The starting design is a helical minibinder of 90 residues, and its target is 2-C-methyl-D-erythritol 2,4-cyclodiphosphate synthase from Actinomycetota.

Target sequence: MRVGLGVDAHRLEPGVPLVLGLIAFEHPTGLAGHSDGDVVAHAVCDALLAASGGPDIGVLFPSGADEWKGVTGAAMITHVLEWMAGEGAEPVNVHAVIVCESPRIGPHRDAMQEALTRALGAPVSVHATTTDQMGFTGRGEGISCQAVALVEMGG

Starting binder: DDDIFDEIEDRFEERFLKRFENADEDFKEKAFIEAFEYAPDFIYAFEELLKQGKKKINFSKKEKRELIEQFAEQMADKIEKLIEKFFDFK

Structure prediction before any mutation:
């Protein structure tokens, strides 16, 4: 058994679509980037790679590669799982903490957990929190996600 | 039990202060606030991870301690890198 930690954080920008944990949100701001900006999926991938002794997420998803331009969080999870399977690694479960002032995550938590669990093929649980108006996320300027993954390694 | 996570937080704080000991006071104050937001959330996530995993896998005390040590090292590394990135520290 191995544990891995992942983290991702990005600024919210007006007029950009918001996707968190494979769920699209109706929101005036979103998280921009080369991918769909899904910081939850990215943190999950980062945690899985760390637990399985894999490369950095940027090595698997180079920003300059056309193949990964606009990639969804679900597609990233699939690719990481394929890499892990080649190394004899299997996910056991993941827990993610989303630090998000807006939008409210609570009403969407069950759908997010179900979508991530289906994509991963193992249980994913999610908790959302705020920072009591402290720092970057507390001012509503961005969203962060911290994920921890448990992985079983083949011999 | 709660002692081990307190020890992990203390180790993280000591390592963090050493990593940035030569930074100016404004950087240290801001970075410390941000780092203290991440550490409790990682610890909470790890506790929940083990609670959910325990429904299917029993961990011996030895196995749990090994996972805790892996967690502690990775938490410090991830938070330091995130702070370096956000504050453009060189």
């Amino acid at each position: 058994m191995r544990v891995g930690l992942g983290v991702d954080a990005h600024r919210l920008e007006p007029g950009v679509p918001l996707v968190l944990g494979l769920i699209a949100f109706e929101h005036p701001t979103g998280l921009a980037g080369h991918s769909d900006g899904d910081v939850v999926a990215h943190a999950v991938c980062d945690a899985l790679l760390a637990a399985s002794g894999g490369p950095d997420i940027g090595v698997l998803f180079p920003s300059g590669a056309d193949e990964w331009k606009g990639v969804t969080g679900a597609a990233m999870i699939t690719h990481v799982l394929e890499w892990m399977a080649g190394e004899g690694a299997e996910p056991v479960n993941v827990h993610a903490v989303i630090v998000c002032e807006s939008p409210r995550i609570g009403p969407h938590r069950d759908a997010m957990q179900e979508a991530l669990t289906r994509a991963l093929g193992a249980p994913v649980s999610v908790h959302a929190t705020t920072t009591d108006q402290m720092g970057f996320t507390g001012r509503g300027e961005g969203i962060s996600c911290q994920a921890v993954a448990l992985v079983e390694m083949g011999g | 039990d709660d002692d081990i996570f307190d020890e992990i937080e203390d180790r993280f704080e000591e390592r963090f202060l050493k990593r940035f000991e030569n930074a100016d006071e404004d950087f240290k104050e801001k970075a410390f606030i941000e780092a203290f937001e991440y550490a409790p959330d990682f610890i909470y996530a790890f506790e929940e991870l083990l609670k959910q995993g325990k429904k299917k896998i029993n961990f011996s005390k030895k196995e749990k301690r090994e996972l805790i040590e892996q967690f502690a090292e990775q938490m410090a590394d991830k938070i330091e890198k995130l702070i370096e990135k956000f504050f453009d520290f060189k």

The binder lays its second and third helices across a sheet of target strands. Helix 2 runs from the target's G135 and F136, past V97 and Q146, to N93 and L150. Helix 3 follows the strand from target V3 to A9, combining hydrophobic packing with hydrogen bonds to the backbone.

Nothing here is measured: every structure and every effect on binding is a model's prediction. Each trial is compared with the reference, the best design so far.

## Trial 1: position 38

Y to W at position 38 is predicted to leave binding about the same. In helix 2, the binder's Y38 packs on target Q146, whereas W38 only grazes that residue, S144 and F136. The larger ring apparently finds no snug place to use its extra surface, and the starting design remains the reference.

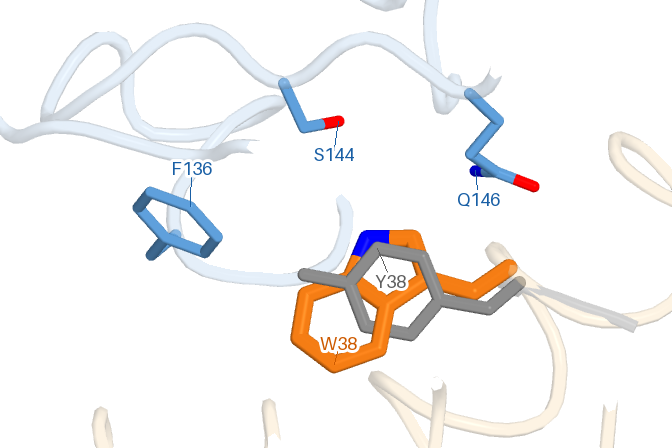
Y to W at position 38 near target F136, S144 and Q146, with the old side chain gray, the new one orange and the target's residues blue. Throughout, dashed lines are the polar contacts of just the one model drawn; only those that persist from model to model count as bonds in the text.

## Trial 2: position 49

Introducing L to A at position 49 raises the predicted affinity. In helix 2, L49 lies against target N93, V94, V148, A149 and L150. Alanine keeps only the packing on V148 and the backbone hydrogen bond to N93. The binder's F46 now also reaches target V148, while its F59 and L67 leave target L150.

Less contact can evidently be better: leucine may crowd the sheet, while a methyl group lets the helix settle. This design becomes the reference.

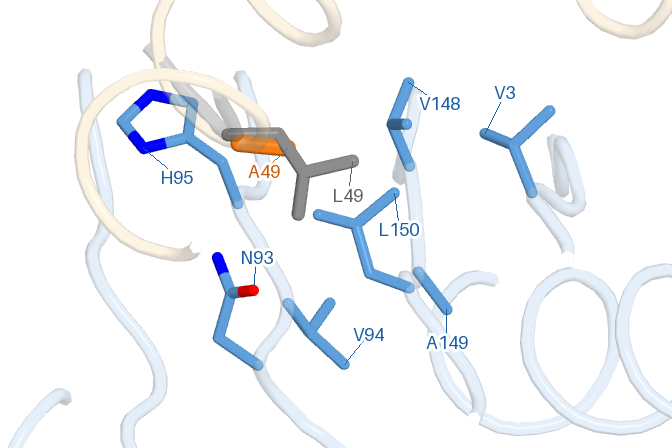
L to A at position 49, with target N93, V94, V148, A149 and L150.

## Trial 3: position 50

L to I at position 50 impairs modelled binding. Both side chains pack from helix 2 onto target L150, and the binder even adds contacts, from F59 to target L150 and from F86 to target F136. The contacts don't explain the decline, and L50 stays.

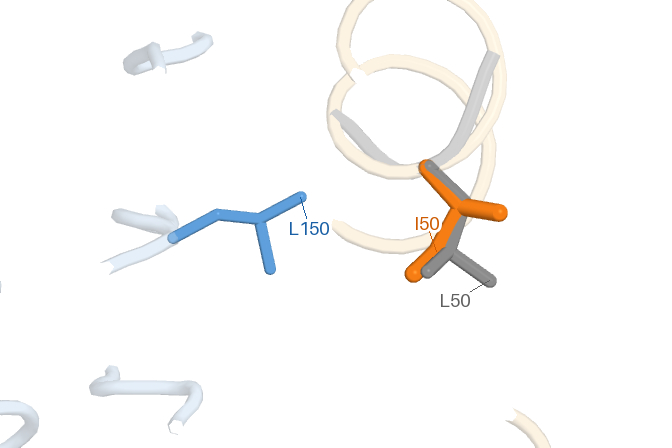
L to I at position 50, beside target L150.

## Trial 4: positions 10, 56 and 59

With D to K at position 10, K to R at position 56 and F to I at position 59, the binder is expected to bind more tightly. At the end of helix 2, R56 preserves lysine's hydrogen bond to the backbone of target V92 and adds packing on P123. In the following loop, I59 brushes target L150, while position 10 in helix 1 has no lasting target contact either way. The binder's Y38 also gains target S144, and its F86 gains H10 and F136.

Arginine's longer reach plausibly helps, but no replacement can take the credit alone. All three enter the reference.

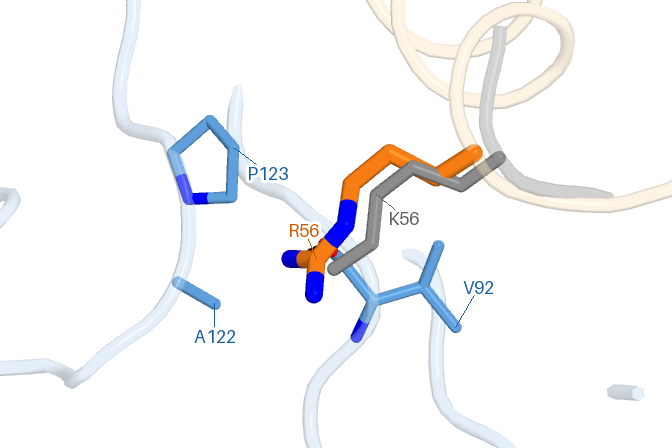
K to R at position 56, with target V92, A122 and P123.

## Trial 5: positions 38, 57 and 63

Y to W at position 38, I to V at position 57 and E to L at position 63 are together predicted to weaken binding. W38 trades target S144 for M134, V57 keeps the loop's contacts with target M1 and V92, and L63 in helix 3 settles on M1. Meanwhile, the binder's I33, E37 and F42 lose target M134, T131 and G6, respectively. Disturbing that stretch of helix 2 may outweigh the new packing, and the reference stands.

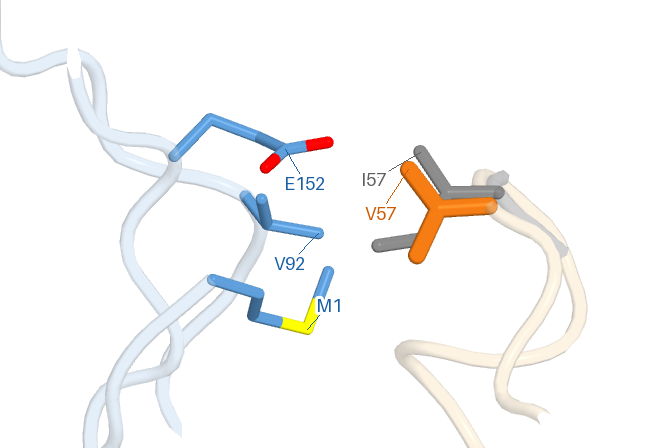
I to V at position 57, with target M1, V92 and E152.

## Trial 6: positions 34, 49 and 57

Introducing E to R at position 34, A to T at position 49 and I to L at position 57 lowers the computed affinity. In helix 2, E34 hydrogen bonds to the backbone of target F136 and T137. R34 gives up those bonds and puts a positive charge near target R139, a likely source of repulsion.

T49 adds a hydrogen bond to the backbone of target V148 and packs on L150, while L57 keeps isoleucine's partners. The charge reversal is the natural suspect, though it isn't tested alone. None of the three is kept.

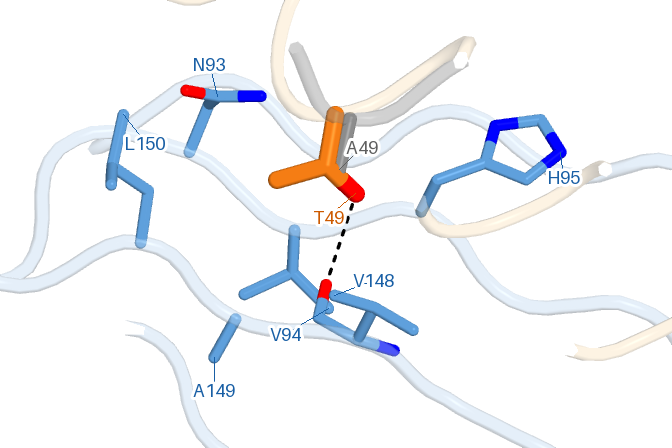
A to T at position 49, with target N93, V148 and L150.

## Trial 7: positions 53, 57 and 82

The combination of G to L at position 53, I to W at position 57 and L to W at position 82 impairs predicted binding. L53 in helix 2 packs on target M1 and L150, which glycine at most skims, while W57 holds target V92 but loses M1. In helix 3, W82 adds target D8 to V7 and A9.

The binder's F42 and A49 lose target V7 and V148, respectively, suggesting that the added bulk shifts helix 2. The reference is unchanged.

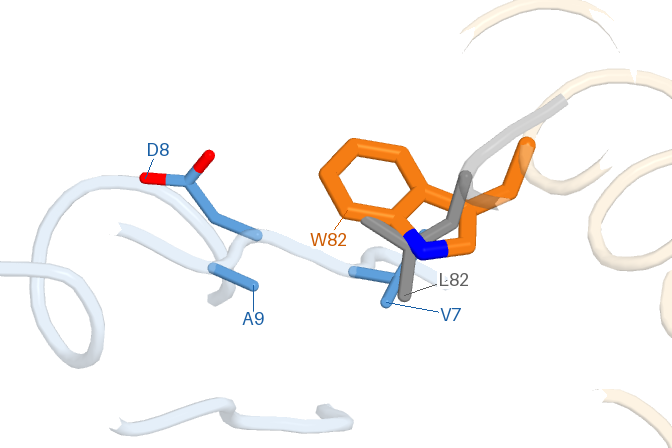
L to W at position 82, over target V7, D8 and A9.

## Trial 8: positions 41, 42 and 74

Given D to Q at position 41, F to L at position 42 and Q to N at position 74, the binder is expected to bind far more loosely. Q41 still rests on target V97. Next door in helix 2, L42 retains target L5, V7 and Q146 but loses G6, a flat spot well suited to an aromatic ring.

In helix 3, Q74 hydrogen bonds to the backbone of target V3 and L5. N74 loses these bonds, probably because it is a carbon shorter. Either loss could matter, and the set is dropped.

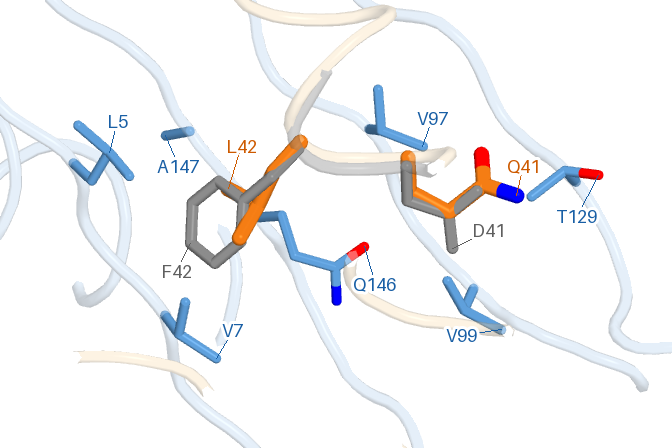
F to L at position 42 and D to Q at position 41, with target L5, V7, V97 and Q146.

## Trial 9: positions 45, 67 and 78

A to V at position 45, L to F at position 67 and K to F at position 78 are predicted to weaken binding sharply. In helix 2, A45 touches just target V148, while V45 also presses on H95, V97, Q146 and A147, which may mean crowding. In helix 3, F67 keeps leucine's partners, target M1, R2 and V3.

F78 cannot reproduce lysine's salt bridge to target D46 or its hydrogen bond to the backbone of L5, and retains only packing on V7. The reference stays.

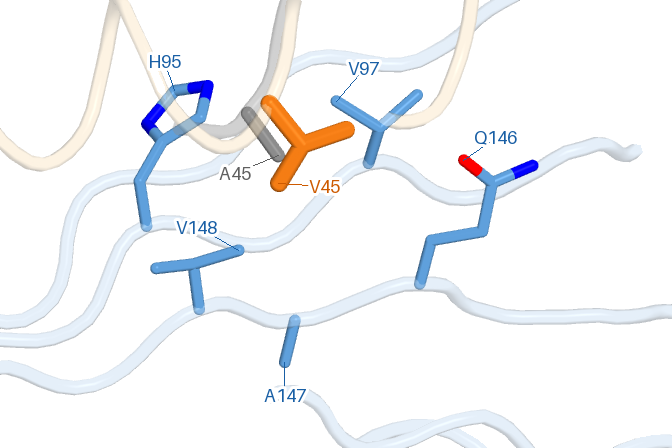
A to V at position 45, among target H95, V97, Q146, A147 and V148.

## Trial 10: position 20

Introducing F to W at position 20 lowers the modelled affinity. This helix 1 position makes no lasting target contact with either ring. Yet the binder's I33 loses target M134, and its E34 loses G135 and the hydrogen bond to F136. The larger ring may nudge helix 2 from within the binder, an indirect effect. F20 is retained.

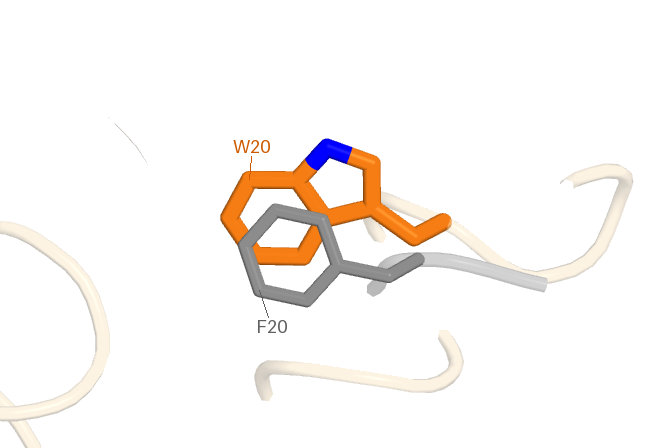
F to W at position 20, with the old binder laid onto the new pose and no target residue close enough to draw.

## Trial 11: positions 42, 44 and 57

Combining F to Y at position 42, Y to S at position 44 and I to W at position 57 greatly impairs computed binding. Y42 holds target V7 and Q146 but loses L5 and G6, perhaps because its hydroxyl fits poorly on this largely nonpolar patch. Also in helix 2, the small S44 gives up tyrosine's packing on target H127. W57 keeps both target M1 and V92 this time. Suspicion falls on the helix 2 pair, and nothing carries forward.

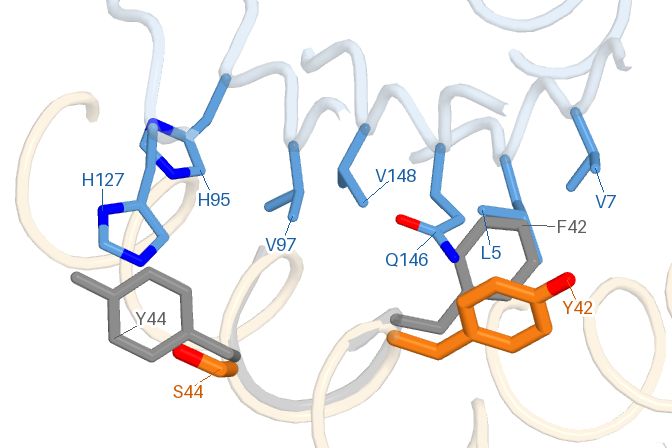
F to Y at position 42 and Y to S at position 44, with target L5, V7, H127 and Q146.

## Trial 12: positions 34, 42 and 67

Once it carries E to Q at position 34, F to L at position 42 and L to V at position 67, the binder is expected to bind much more loosely. Q34 makes no lasting target contact, suggesting that glutamate's negative charge helps it hold the backbone of target F136 and T137. L42 loses target G6 and V7, while V67 keeps leucine's contacts.

Every design that replaces F42 fares far worse, though always with other replacements alongside. The reference holds.

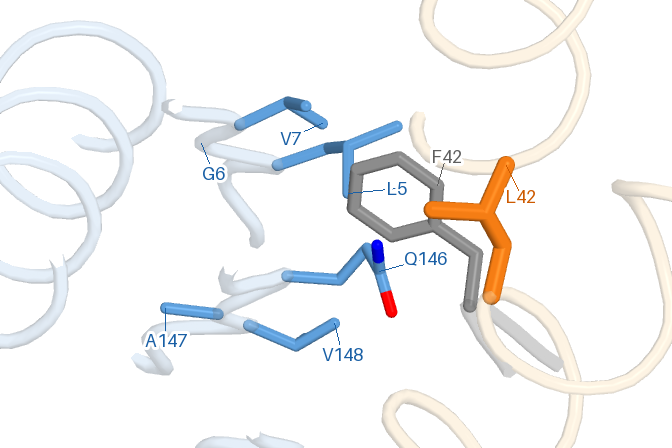
F to L at position 42, with target L5, G6, V7 and Q146.

## Trial 13: positions 38, 46 and 49

Y to M at position 38, F to Y at position 46 and A to D at position 49 are predicted to weaken binding greatly. M38 loses target S144 and only grazes Q146, while the binder's Y46 keeps target V3 and V148. D49 sits against target H95, V148 and L150, where partly burying a charge is probably costly. Nearby, the binder's L50, R56 and I57 lose target L150, P123 and V92, respectively. The set is not adopted.

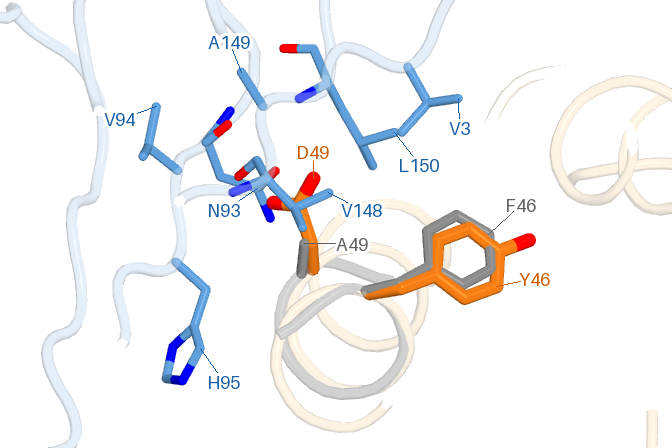
A to D at position 49 and F to Y at position 46, with target V3, H95, V148 and L150.

## Trial 14: position 41

Introducing D to I at position 41 keeps the predicted affinity about where it is. I41 packs on target V97, as aspartate does, and adds Q146. The binder's Y38 exchanges packing on target S144 for a backbone hydrogen bond to Q146. This position seems to tolerate either chemistry, and D41 remains.

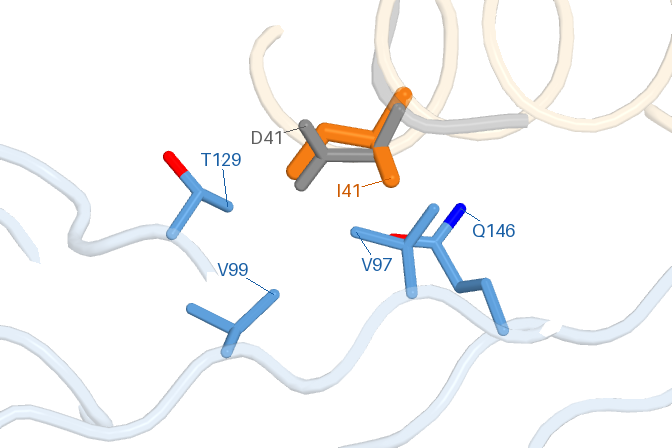
D to I at position 41, with target V97, V99, T129 and Q146.

## Trial 15: position 50

L to I at position 50, now on the updated reference, hardly moves modelled binding. Both side chains again pack on target L150. The earlier penalty may depend on the surrounding sequence, but isoleucine helps in neither setting, so L50 stays.

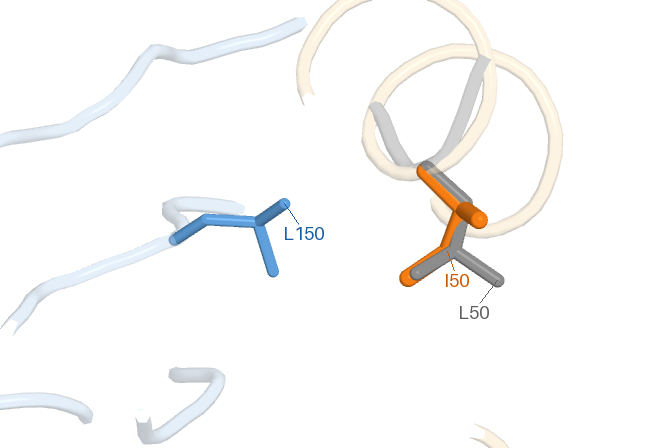
L to I at position 50, next to target L150.

## The resulting design

The best design comes from trial 4 and carries D to K at position 10, L to A at position 49, K to R at position 56 and F to I at position 59. It is predicted to bind far better than the start, with a confidently modelled interface.

Final binder: DDDIFDEIEKRFEERFLKRFENADEDFKEKAFIEAFEYAPDFIYAFEEALKQGKKRINISKKEKRELIEQFAEQMADKIEKLIEKFFDFK

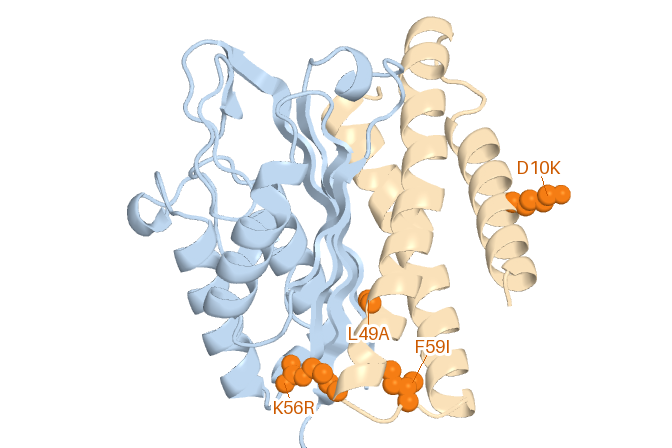
The final complex, with the target pale blue, the binder pale orange and the side chains that differ from the start as orange spheres.

## What this target wants

The predictions favor a binder that lies close to the sheet. Alanine at position 49 has the most direct support. Evidence from combined replacements also favors alanine at 45, phenylalanine at 42 over target L5, G6 and V7, and tyrosine at 44 against target H127. The binder's F46, L50, I57, L67 and L82 supply further hydrophobic packing.

The favored polar anchors are glutamate at 34 for the backbone of target F136 and T137, arginine at 56 by target V92 and P123, glutamine at 74 for the backbone of target V3 and L5, and lysine at 78 for target D46.

Extra bulk at 38 or hydrophobicity at 41 brings no predicted gain. The predictions argue against tryptophan at 20 and, less directly, against a positive charge at 34, a buried charge at 49, and large side chains that add contacts while displacing those anchors.